The target is a DinB-like domain-containing protein from Capsulimonas.

Target sequence: MPTTIQNFLAEFTPKAAENLIAALLRLPEDKRLWAPSPTARPALSLVAECALNNSYTVDMIETRQWTAGTMEEYFQEQTDLMNGDWATLEALLRKNTERFTACVRDLPDDVLGDEITMPFGKFTMTHTISYPYWNMSYHEGQINYIASILDRLNEA

Starting minibinder: GFAGLSEAEKEQVRSDYDELRSRVSRYLAEPTSENAESIQKLRREAVDYIEKQPENGASKEKIRLLFAQAFDMYDQAIAFFG

The predicted pose of the binder on its target:
Amino acid sequence: MPTTIQNFLAEFTPKAAENLIAALLRLPEDKRLWAPSPTARPALSLVAECALNNSYTVDMIETRQWTAGTMEEYFQEQTDLMNGDWATLEALLRKNTERFTACVRDLPDDVLGDEITMPFGKFTMTHTISYPYWNMSYHEGQINYIASILDRLNEA
Amino acid sequence: GFAGLSEAEKEQVRSDYDELRSRVSRYLAEPTSENAESIQKLRREAVDYIEKQPENGASKEKIRLLFAQAFDMYDQAIAFFG
């Protein structure tokens, strides 16, 4: 059966969210706010971003533009979530992932070429709706790398 | 999180955010090695600024995280939209 981009993302974006959660939960609880270098982010900051971006992507589908506010506001929301309780963040990630998959599943083919205006450029709807899946997979990779660094430090 | 930063610290972070957005936009439009190096120069300058902050000051970790969030976001923007 042929698979549309909408069907692919509706199926695999929730799997990416569960993989991200699993990667976080494999880290020792006391290392989930640990940053491996001066320019790195802790795992909970990465998960907080994903939870928010899955909702922001729905907003961008609807408005055709960036709606996450200033950089200060965008990063402050992530910082608040990463420092809050895990149950709240986990529930938010799943809720926003469900909101996104419902939205993209119903997205008509004839809007896939529409433009979304972002602070650093204009991108197609097709490109933009791929971001939640890509973003969560990217950050899963970073969390897995944090885990490998921790394994090395524990050996020393 | 700008709360608790001095006005000078806020201005430094805002200025670097604006400059980073500009350099990344230029690289996305024209992905030359010179434009890539321009971004890396700003990253090194931000690290130097972070390292100069007092260890016992309330701001150093806040500033570090603000820059880490911005650089990681733009690394992603380049990878995904580039």
């Amino acid at each position: 059966m042929p698979t549309t981009i909408q069907n692919f993302l509706a199926e695999f974006t929730p799997k990416a969210a569960e993989n991200l959660i699993a990667a976080l939960l494999r880290l020792p609880e006391d290392k989930r706010l640990w940053a491996p270098s001066p320019t790195a982010r802790p795992a909970l900051s990465l998960v907080a971003e994903c939870a928010l971006n899955n909702s922001y992507t729905v907003d961008m589908i609807e408005t055709r533009q960036w709606t996450a506010g200033t950089m200060e506001e965008y990063f402050q929301e992530q910082t608040d979530l990463m420092n809050g309780d895990w149950a709240t963040l986990e529930a938010l990630l799943r809720k926003n992932t469900e909101r996104f998959t419902a939205c993209v599943r119903d997205l008509p083919d004839d809007v896939l070429g529409d433009e979304i205006t972002m602070p650093f450029g204009k991108f197609t709807m097709t490109h933009t709706i791929s971001y939640p899946y890509w973003n969560m997979s990217y950050h899963e990779g970073q969390i897995n790398y944090i885990a490998s660094i921790l394994d090395r430090l524990n050996e020393a | 999180g700008f709360a608790g930063l001095s006005e000078a610290e806020k201005e430094q972070v805002r200025s670097d955010y604006d400059e980073l957005r500009s350099r990344v936009s230029r690289y996305l439009a024209e992905p030359t090695s010179e434009n890539a190096e321009s971004i890396q120069k700003l990253r090194r300058e931000a690290v130097d600024y972070i390292e100069k902050q007092p260890e016992n000051g309330a701001s150093k970790e806040k500033i570090r995280l603000l820059f880490a969030q911005a650089f990681d976001m733009y690394d992603q923007a380049i990878a995904f939209f580039g």

All structures and binding outcomes here are computed predictions, with no experimental measurements behind them.

## Variant 1

Q: What does Q69→A + F80→L do in the binder's helix 3?

A: It is predicted to weaken binding, so the starting design remains the current lead. A69 still touches target F75 but lacks glutamine's hydrogen bonds to that residue's backbone and to target T79. L80 keeps target Y131 and W134 but lets go of H127 and S130. Either loss could be responsible.

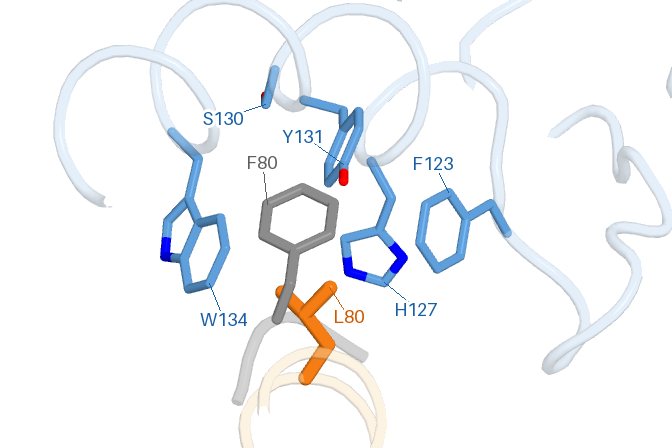
F80→L beside target H127, Y131 and W134, with the old side chain gray, the new one orange and the target's residues blue. In every panel, a dashed line is a polar contact in that particular model; some don't hold up in repeat predictions, and the text doesn't count them.

## Variant 2

Q: What about F2→Y + F81→Y, at opposite ends of the binder?

A: The pair is predicted to be neutral and is not kept. Y2 still lies against target E72 and adds a backbone hydrogen bond to target Q76. Y81 retains target F120, F123 and H127 but loses M118. Both sites appear to tolerate a hydroxyl on the ring.

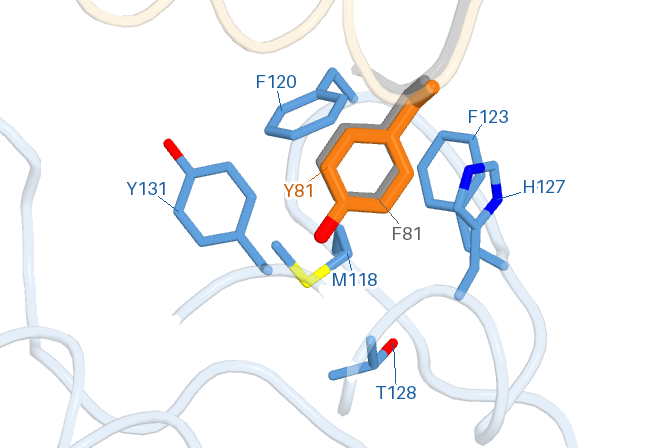
F81→Y among target M118, F120, F123 and H127.

## Variant 3

Q: How does L66→F + Q76→M fare in helix 3?

A: Predicted affinity is essentially unchanged, and the current lead stands. F66 rests on target F75, which leucine only grazed. M76 gives up hydrogen bonds to target E49, Y131, N135 and H139, while packing against W134, Y138 and H139. Nonpolar contact may offset the lost bonds.

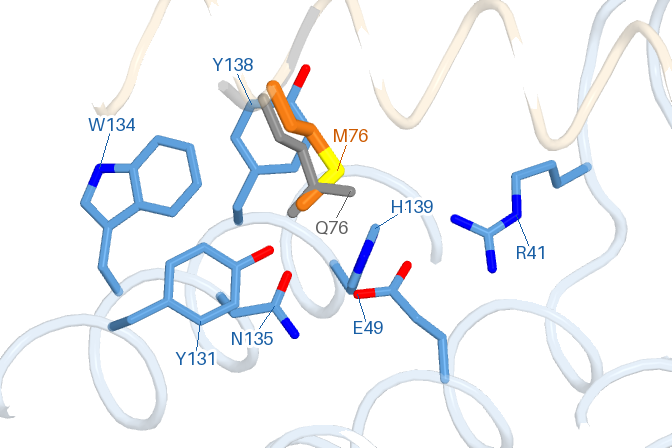
Q76→M near target E49, W134, Y138 and H139.

## Variant 4

Q: What follows from D72→T + Q76→R, a turn apart in helix 3?

A: The predicted effect is negative. T72 trades a salt bridge with target R41 for a hydrogen bond and loses target Q142. R76 forms a salt bridge with target E49 but brings positive charge close to R41. Removing an acid and adding a base beside this arginine plausibly costs more than it gains.

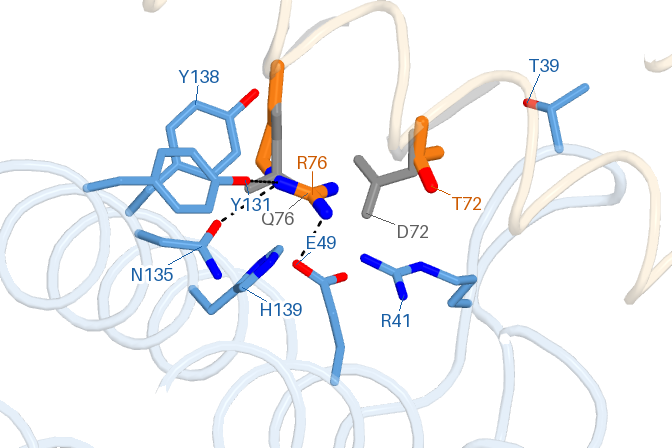
Q76→R + D72→T around target R41 and E49.

## Variant 5

Q: What happens with R21→M + S25→V in helix 1?

A: Predicted affinity is far lower, and the binder docks differently. R21 lay against target P119, with S25 skimming the same loop. Now M21 meets target W134 and V25 meets target S130. Two new nonpolar side chains may encourage another placement, though neither can be singled out.

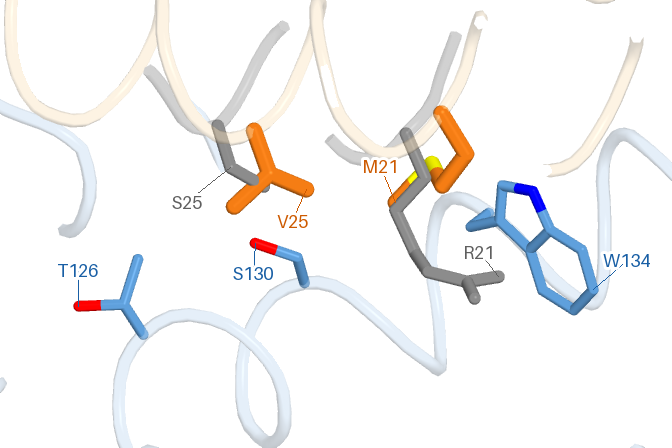
S25→V + R21→M near target T126, S130 and W134, with the old binder laid onto the new pose.

## Variant 6

Q: And R21→F in helix 1 + A68→N in helix 3?

A: This variant comes out behind in the prediction. F21 adds target F120 to the P119 contact. N68 keeps target T39 and hydrogen-bonds to the backbone of P38 and A40, while binder R64 loses its bond to A40. Asparagine may simply compete with that arginine, but the contacts do not clearly explain the decline.

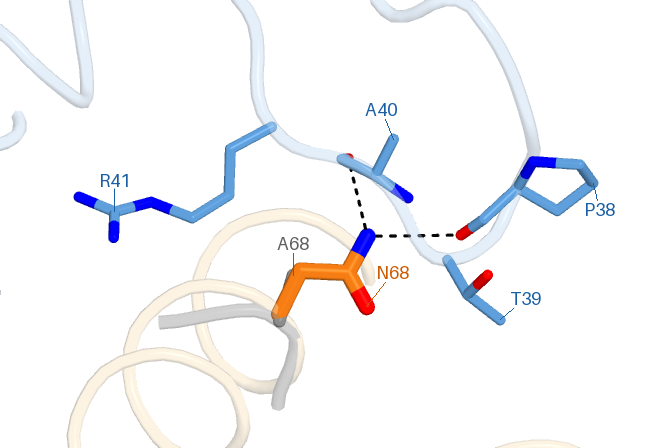
A68→N beside target P38, T39, A40 and R41.

## Variant 7

Q: What is the effect of L28→F in helix 1 + R64→Q in helix 3?

A: The prediction shows little difference, so neither edit is kept. F28 extends from target F120 to F123. Q64 still touches target P38 but drops arginine's hydrogen bonds to the P38 and A40 backbone. Those bonds may be dispensable, or the larger ring may compensate.

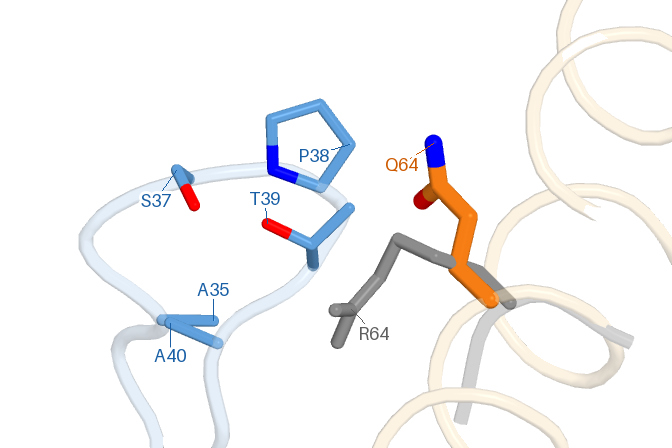
R64→Q beside target S37, P38, T39 and A40.

## Variant 8

Q: What comes of F2→H in the N-terminal loop + V47→L in helix 2?

A: The predicted effect is neutral, leaving the current lead in place. H2 loses phenylalanine's contact with target E72 and finds no lasting partner. L47 settles against target T39, which valine hardly reached. The ring at binder position 2 seems inessential.

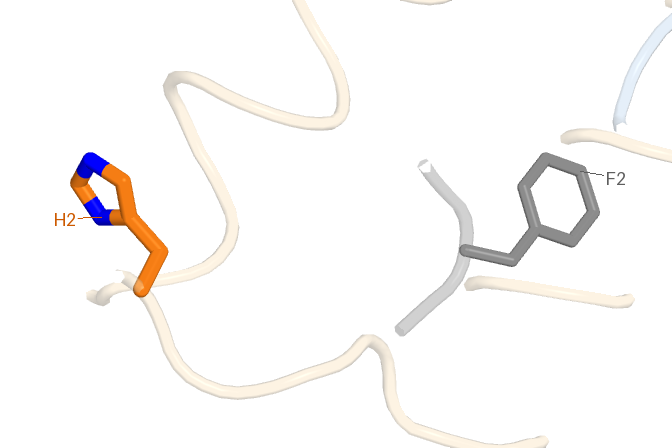
F2→H, with the old binder laid onto the new pose and no target residue close enough to draw.

## Variant 9

Q: How does A70→I + F80→L perform in helix 3?

A: It is predicted to strengthen binding and becomes the current lead. I70 offers target F75 more nonpolar surface than alanine does. L80 loses target H127 and S130, keeps Y131 and W134, and adds F123. Since F80→L also appears in the unfavorable variant 1, isoleucine is the likelier contributor, though it is not tested alone.

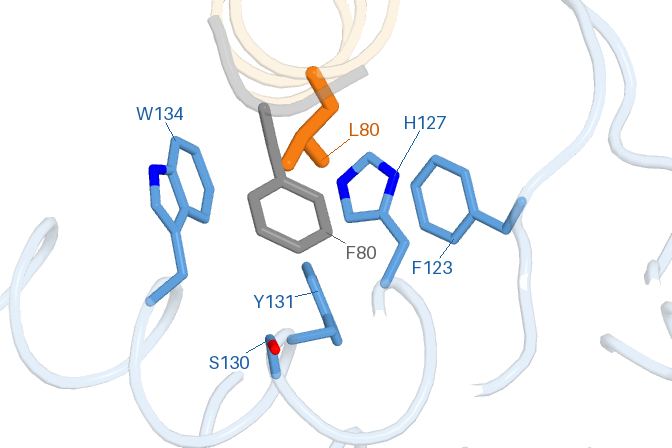
F80→L among target F123, H127, Y131 and W134.

## Variant 10

Q: What do two more rings in helix 3, L65→F + A77→F, bring?

A: The pair is predicted to be strongly deleterious. F65 adds target P42 and S45 to its M82 contact, and F77 adds target Y131 to F120. Meanwhile, binder V24 loses target F120 and binder A68 loses target A40. The bulk may disturb a close fit despite reaching more neighbors.

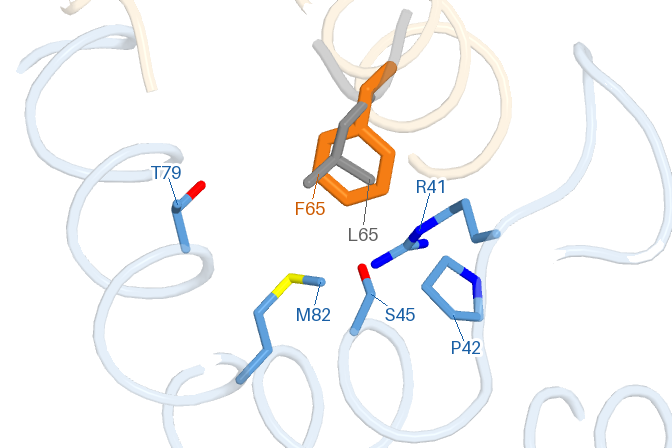
L65→F near target P42, S45 and M82.

## Variant 11

Q: What about A46→I in helix 2 + L80→F in helix 3?

A: This comes out ahead in the prediction and becomes the current lead, retaining I70. F80 leaves target F123 but recovers H127 and S130, including a backbone hydrogen bond to H127. Its broad ring probably suits the aromatic patch at target Y131 and W134. Binder position 46 makes no lasting target contact before or after, so any contribution there is presumably indirect.

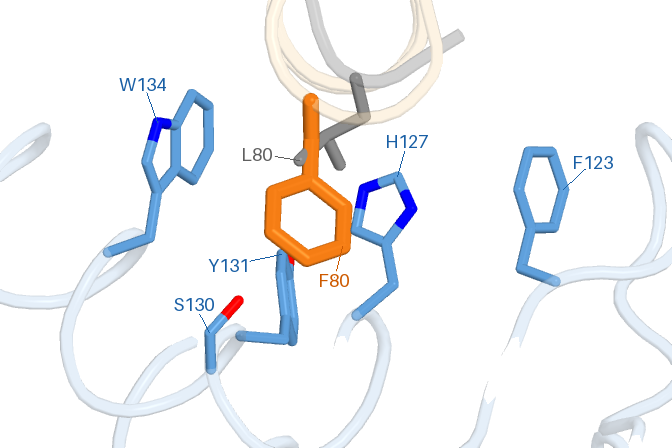
L80→F among target H127, S130, Y131 and W134.

## Variant 12

Q: How does helix 3 respond to F71→G + F81→I?

A: Predicted affinity is lower. G71 loses the ring's contact with target T39, and binder A68 also parts from target T39 and A40. I81 keeps target F123 while exchanging M118 for F120. Glycine may loosen the helix, although the smaller side chain at 81 could also matter.

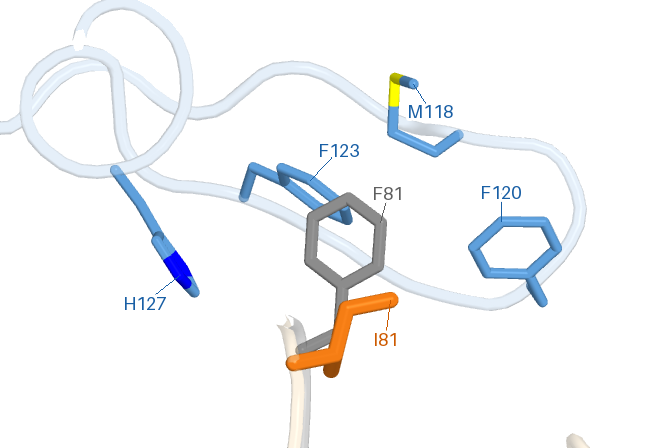
F81→I near target M118, F120 and F123.

## Variant 13

Q: What does Y17→I in helix 1 + D75→I in helix 3 do?

A: It falls far behind in the prediction. Y17 spans target M71 and F75, whereas I17 reaches only M71. Binder position 75 merely brushes target Y138 in either form. The lost aromatic contact may contribute, but the contacts alone hardly explain so large a drop.

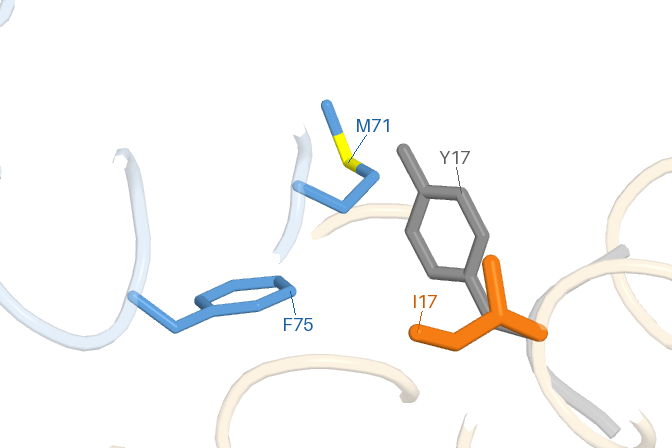
Y17→I beside target M71 and F75.

## Variant 14

Q: What happens with F2→Y in the N-terminal loop + A68→I in helix 3?

A: The predicted effect is strongly negative. Y2 gains a hydrogen bond to target E72 but loses M71. I68 adds target R41 to alanine's contacts with T39 and A40. Because F2→Y is tolerated in variant 2, crowding of this target loop by isoleucine is the likelier cause.

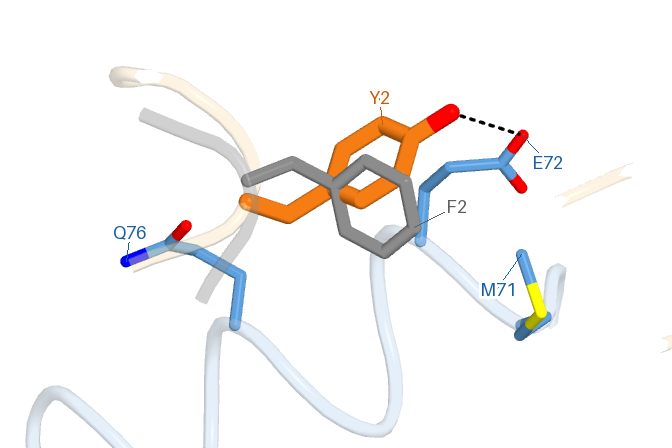
F2→Y beside target M71, E72 and Q76.

## Variant 15

Q: How does G1→N at the N-terminus + I46→M in helix 2 compare?

A: It is predicted to be deleterious. Glycine's backbone hydrogen bond to target T79 moves to Q76, while the asparagine side chain bonds to T79. Binder A3 loses its own bond to target Q76, and M46, like I46, stays clear of the target. These changes offer no obvious explanation.

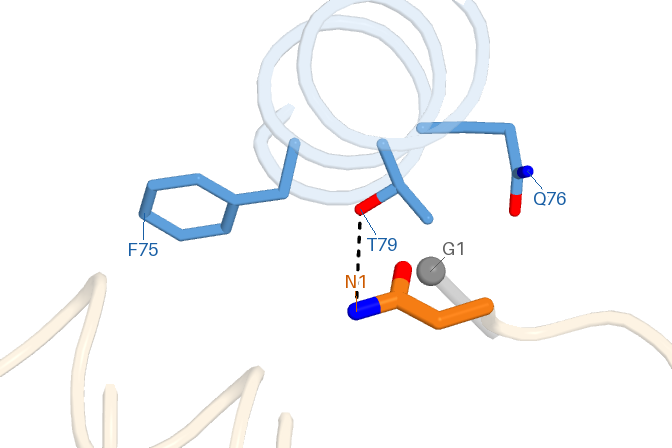
G1→N near target F75, Q76 and T79.

## Variant 16

Q: What about F2→M in the N-terminal loop + Q69→M in helix 3?

A: Predicted binding holds about level, and the current lead is unchanged. M2 preserves phenylalanine's contacts with target M71, E72 and Q76. M69 still lies against target R41 and F75, without glutamine's hydrogen bond to Q78. Length may matter more than polarity at binder position 69.

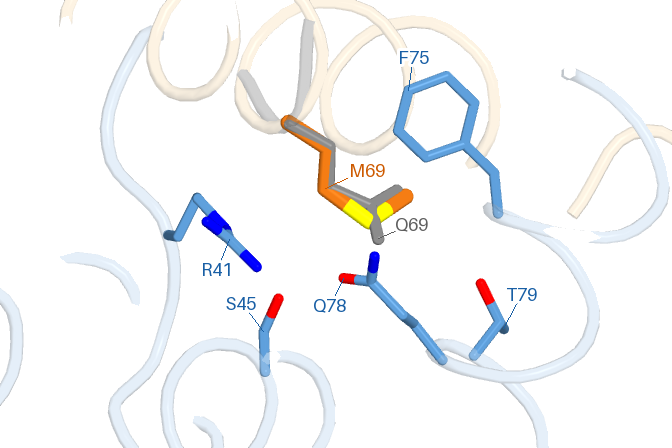
Q69→M near target R41, F75 and Q78.

## Variant 17

Q: What follows from G1→N at the N-terminus + Y17→L in helix 1?

A: The pair is predicted to weaken binding. N1 leaves target T79 for E72, and binder F2 and A3 lose their backbone bonds to target Q76. L17 keeps target M71 but misses F75, as isoleucine did. Both a displaced terminus and the missing ring are plausible causes.

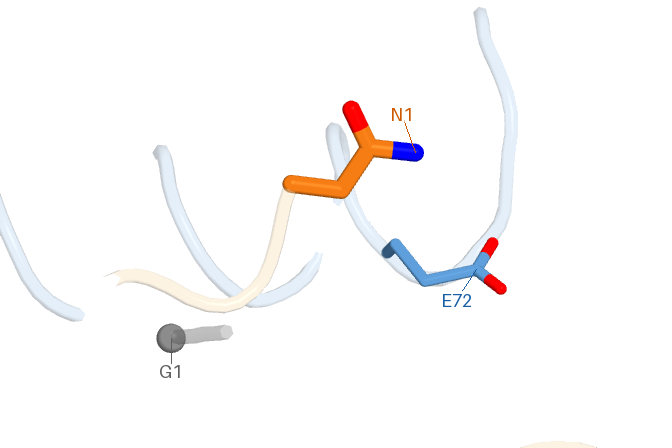
G1→N near target E72, with the old binder laid onto the new pose.

## Variant 18

Q: How does R64→P + Q69→S fare in helix 3?

A: Predicted affinity drops sharply. P64 touches target P38 but loses the hydrogen bonds to the P38 and A40 backbone. S69 keeps target F75 and loses R41 and Q78. Variant 7 sheds the same bonds at position 64 without a net penalty, which points toward proline straining the helix, serine being too short, or both.

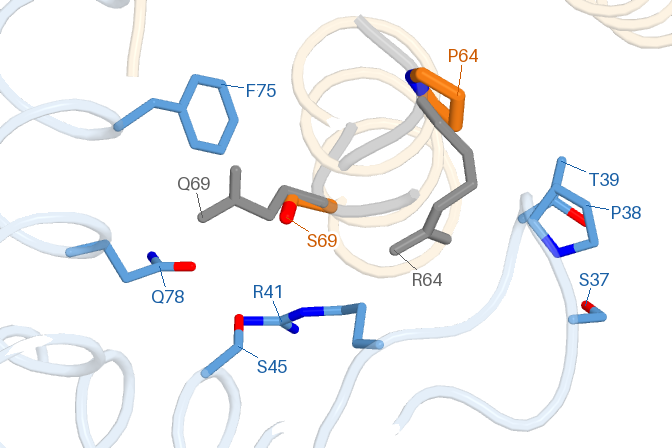
Q69→S + R64→P near target P38, R41, F75 and Q78.

## Variant 19

Q: What is the effect of S25→L in helix 1 + L66→W in helix 3?

A: It comes out behind in the prediction. L25 rests on target F120, which serine scarcely touched, and W66 spreads from target F75 to M71 and E72. Binder G1 loses its bond to target T79, and F2 loses target M71 and Q76. Tryptophan may be pushing the N-terminal loop aside.

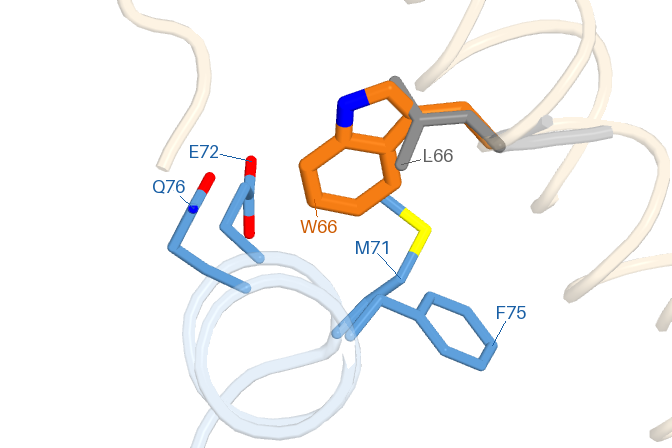
L66→W among target M71, E72, F75 and Q76.

## What the target wants

The best design overall is variant 11, with higher predicted affinity than the start and a confidently modelled interface. It carries A46→I + A70→I, with F80 restored.

Final sequence: GFAGLSEAEKEQVRSDYDELRSRVSRYLAEPTSENAESIQKLRREIVDYIEKQPENGASKEKIRLLFAQIFDMYDQAIAFFG

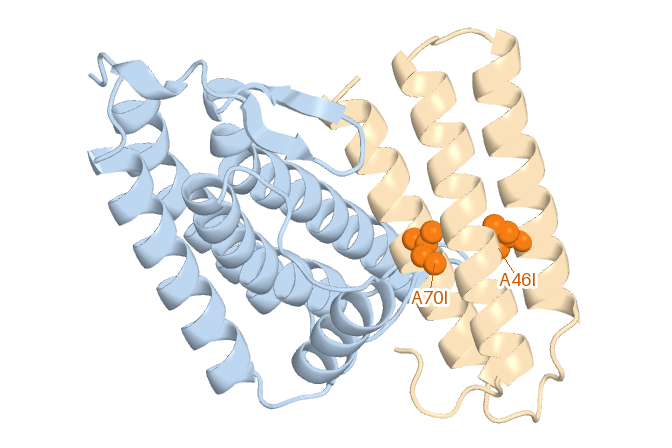
The final complex, with the target pale blue, the binder pale orange and side chains that differ from the start as orange spheres.

Because the edits come in pairs, preferences at single positions are inferences. The predictions favor an interface carried by binder helix 3 and supported by helix 1. Around target F75, they favor isoleucine at binder position 70, a long glutamine or methionine at 69, and tyrosine at 17, which also reaches target M71. They favor phenylalanine at binder position 80 against target H127, Y131 and W134, and an aromatic ring at 81 beside target F123.

Near target R41, the predictions favor aspartate at binder position 72 and an uncharged glutamine or methionine at 76. They favor keeping binder G1, R21 and S25, along with small alanines at 68 and 77, while binder position 2 is more permissive.

The predictions disfavor glycine or proline in helix 3, added positive charge beside target R41, and extra bulk where the fit is already close, such as phenylalanine at binder positions 65 and 77 or tryptophan at 66.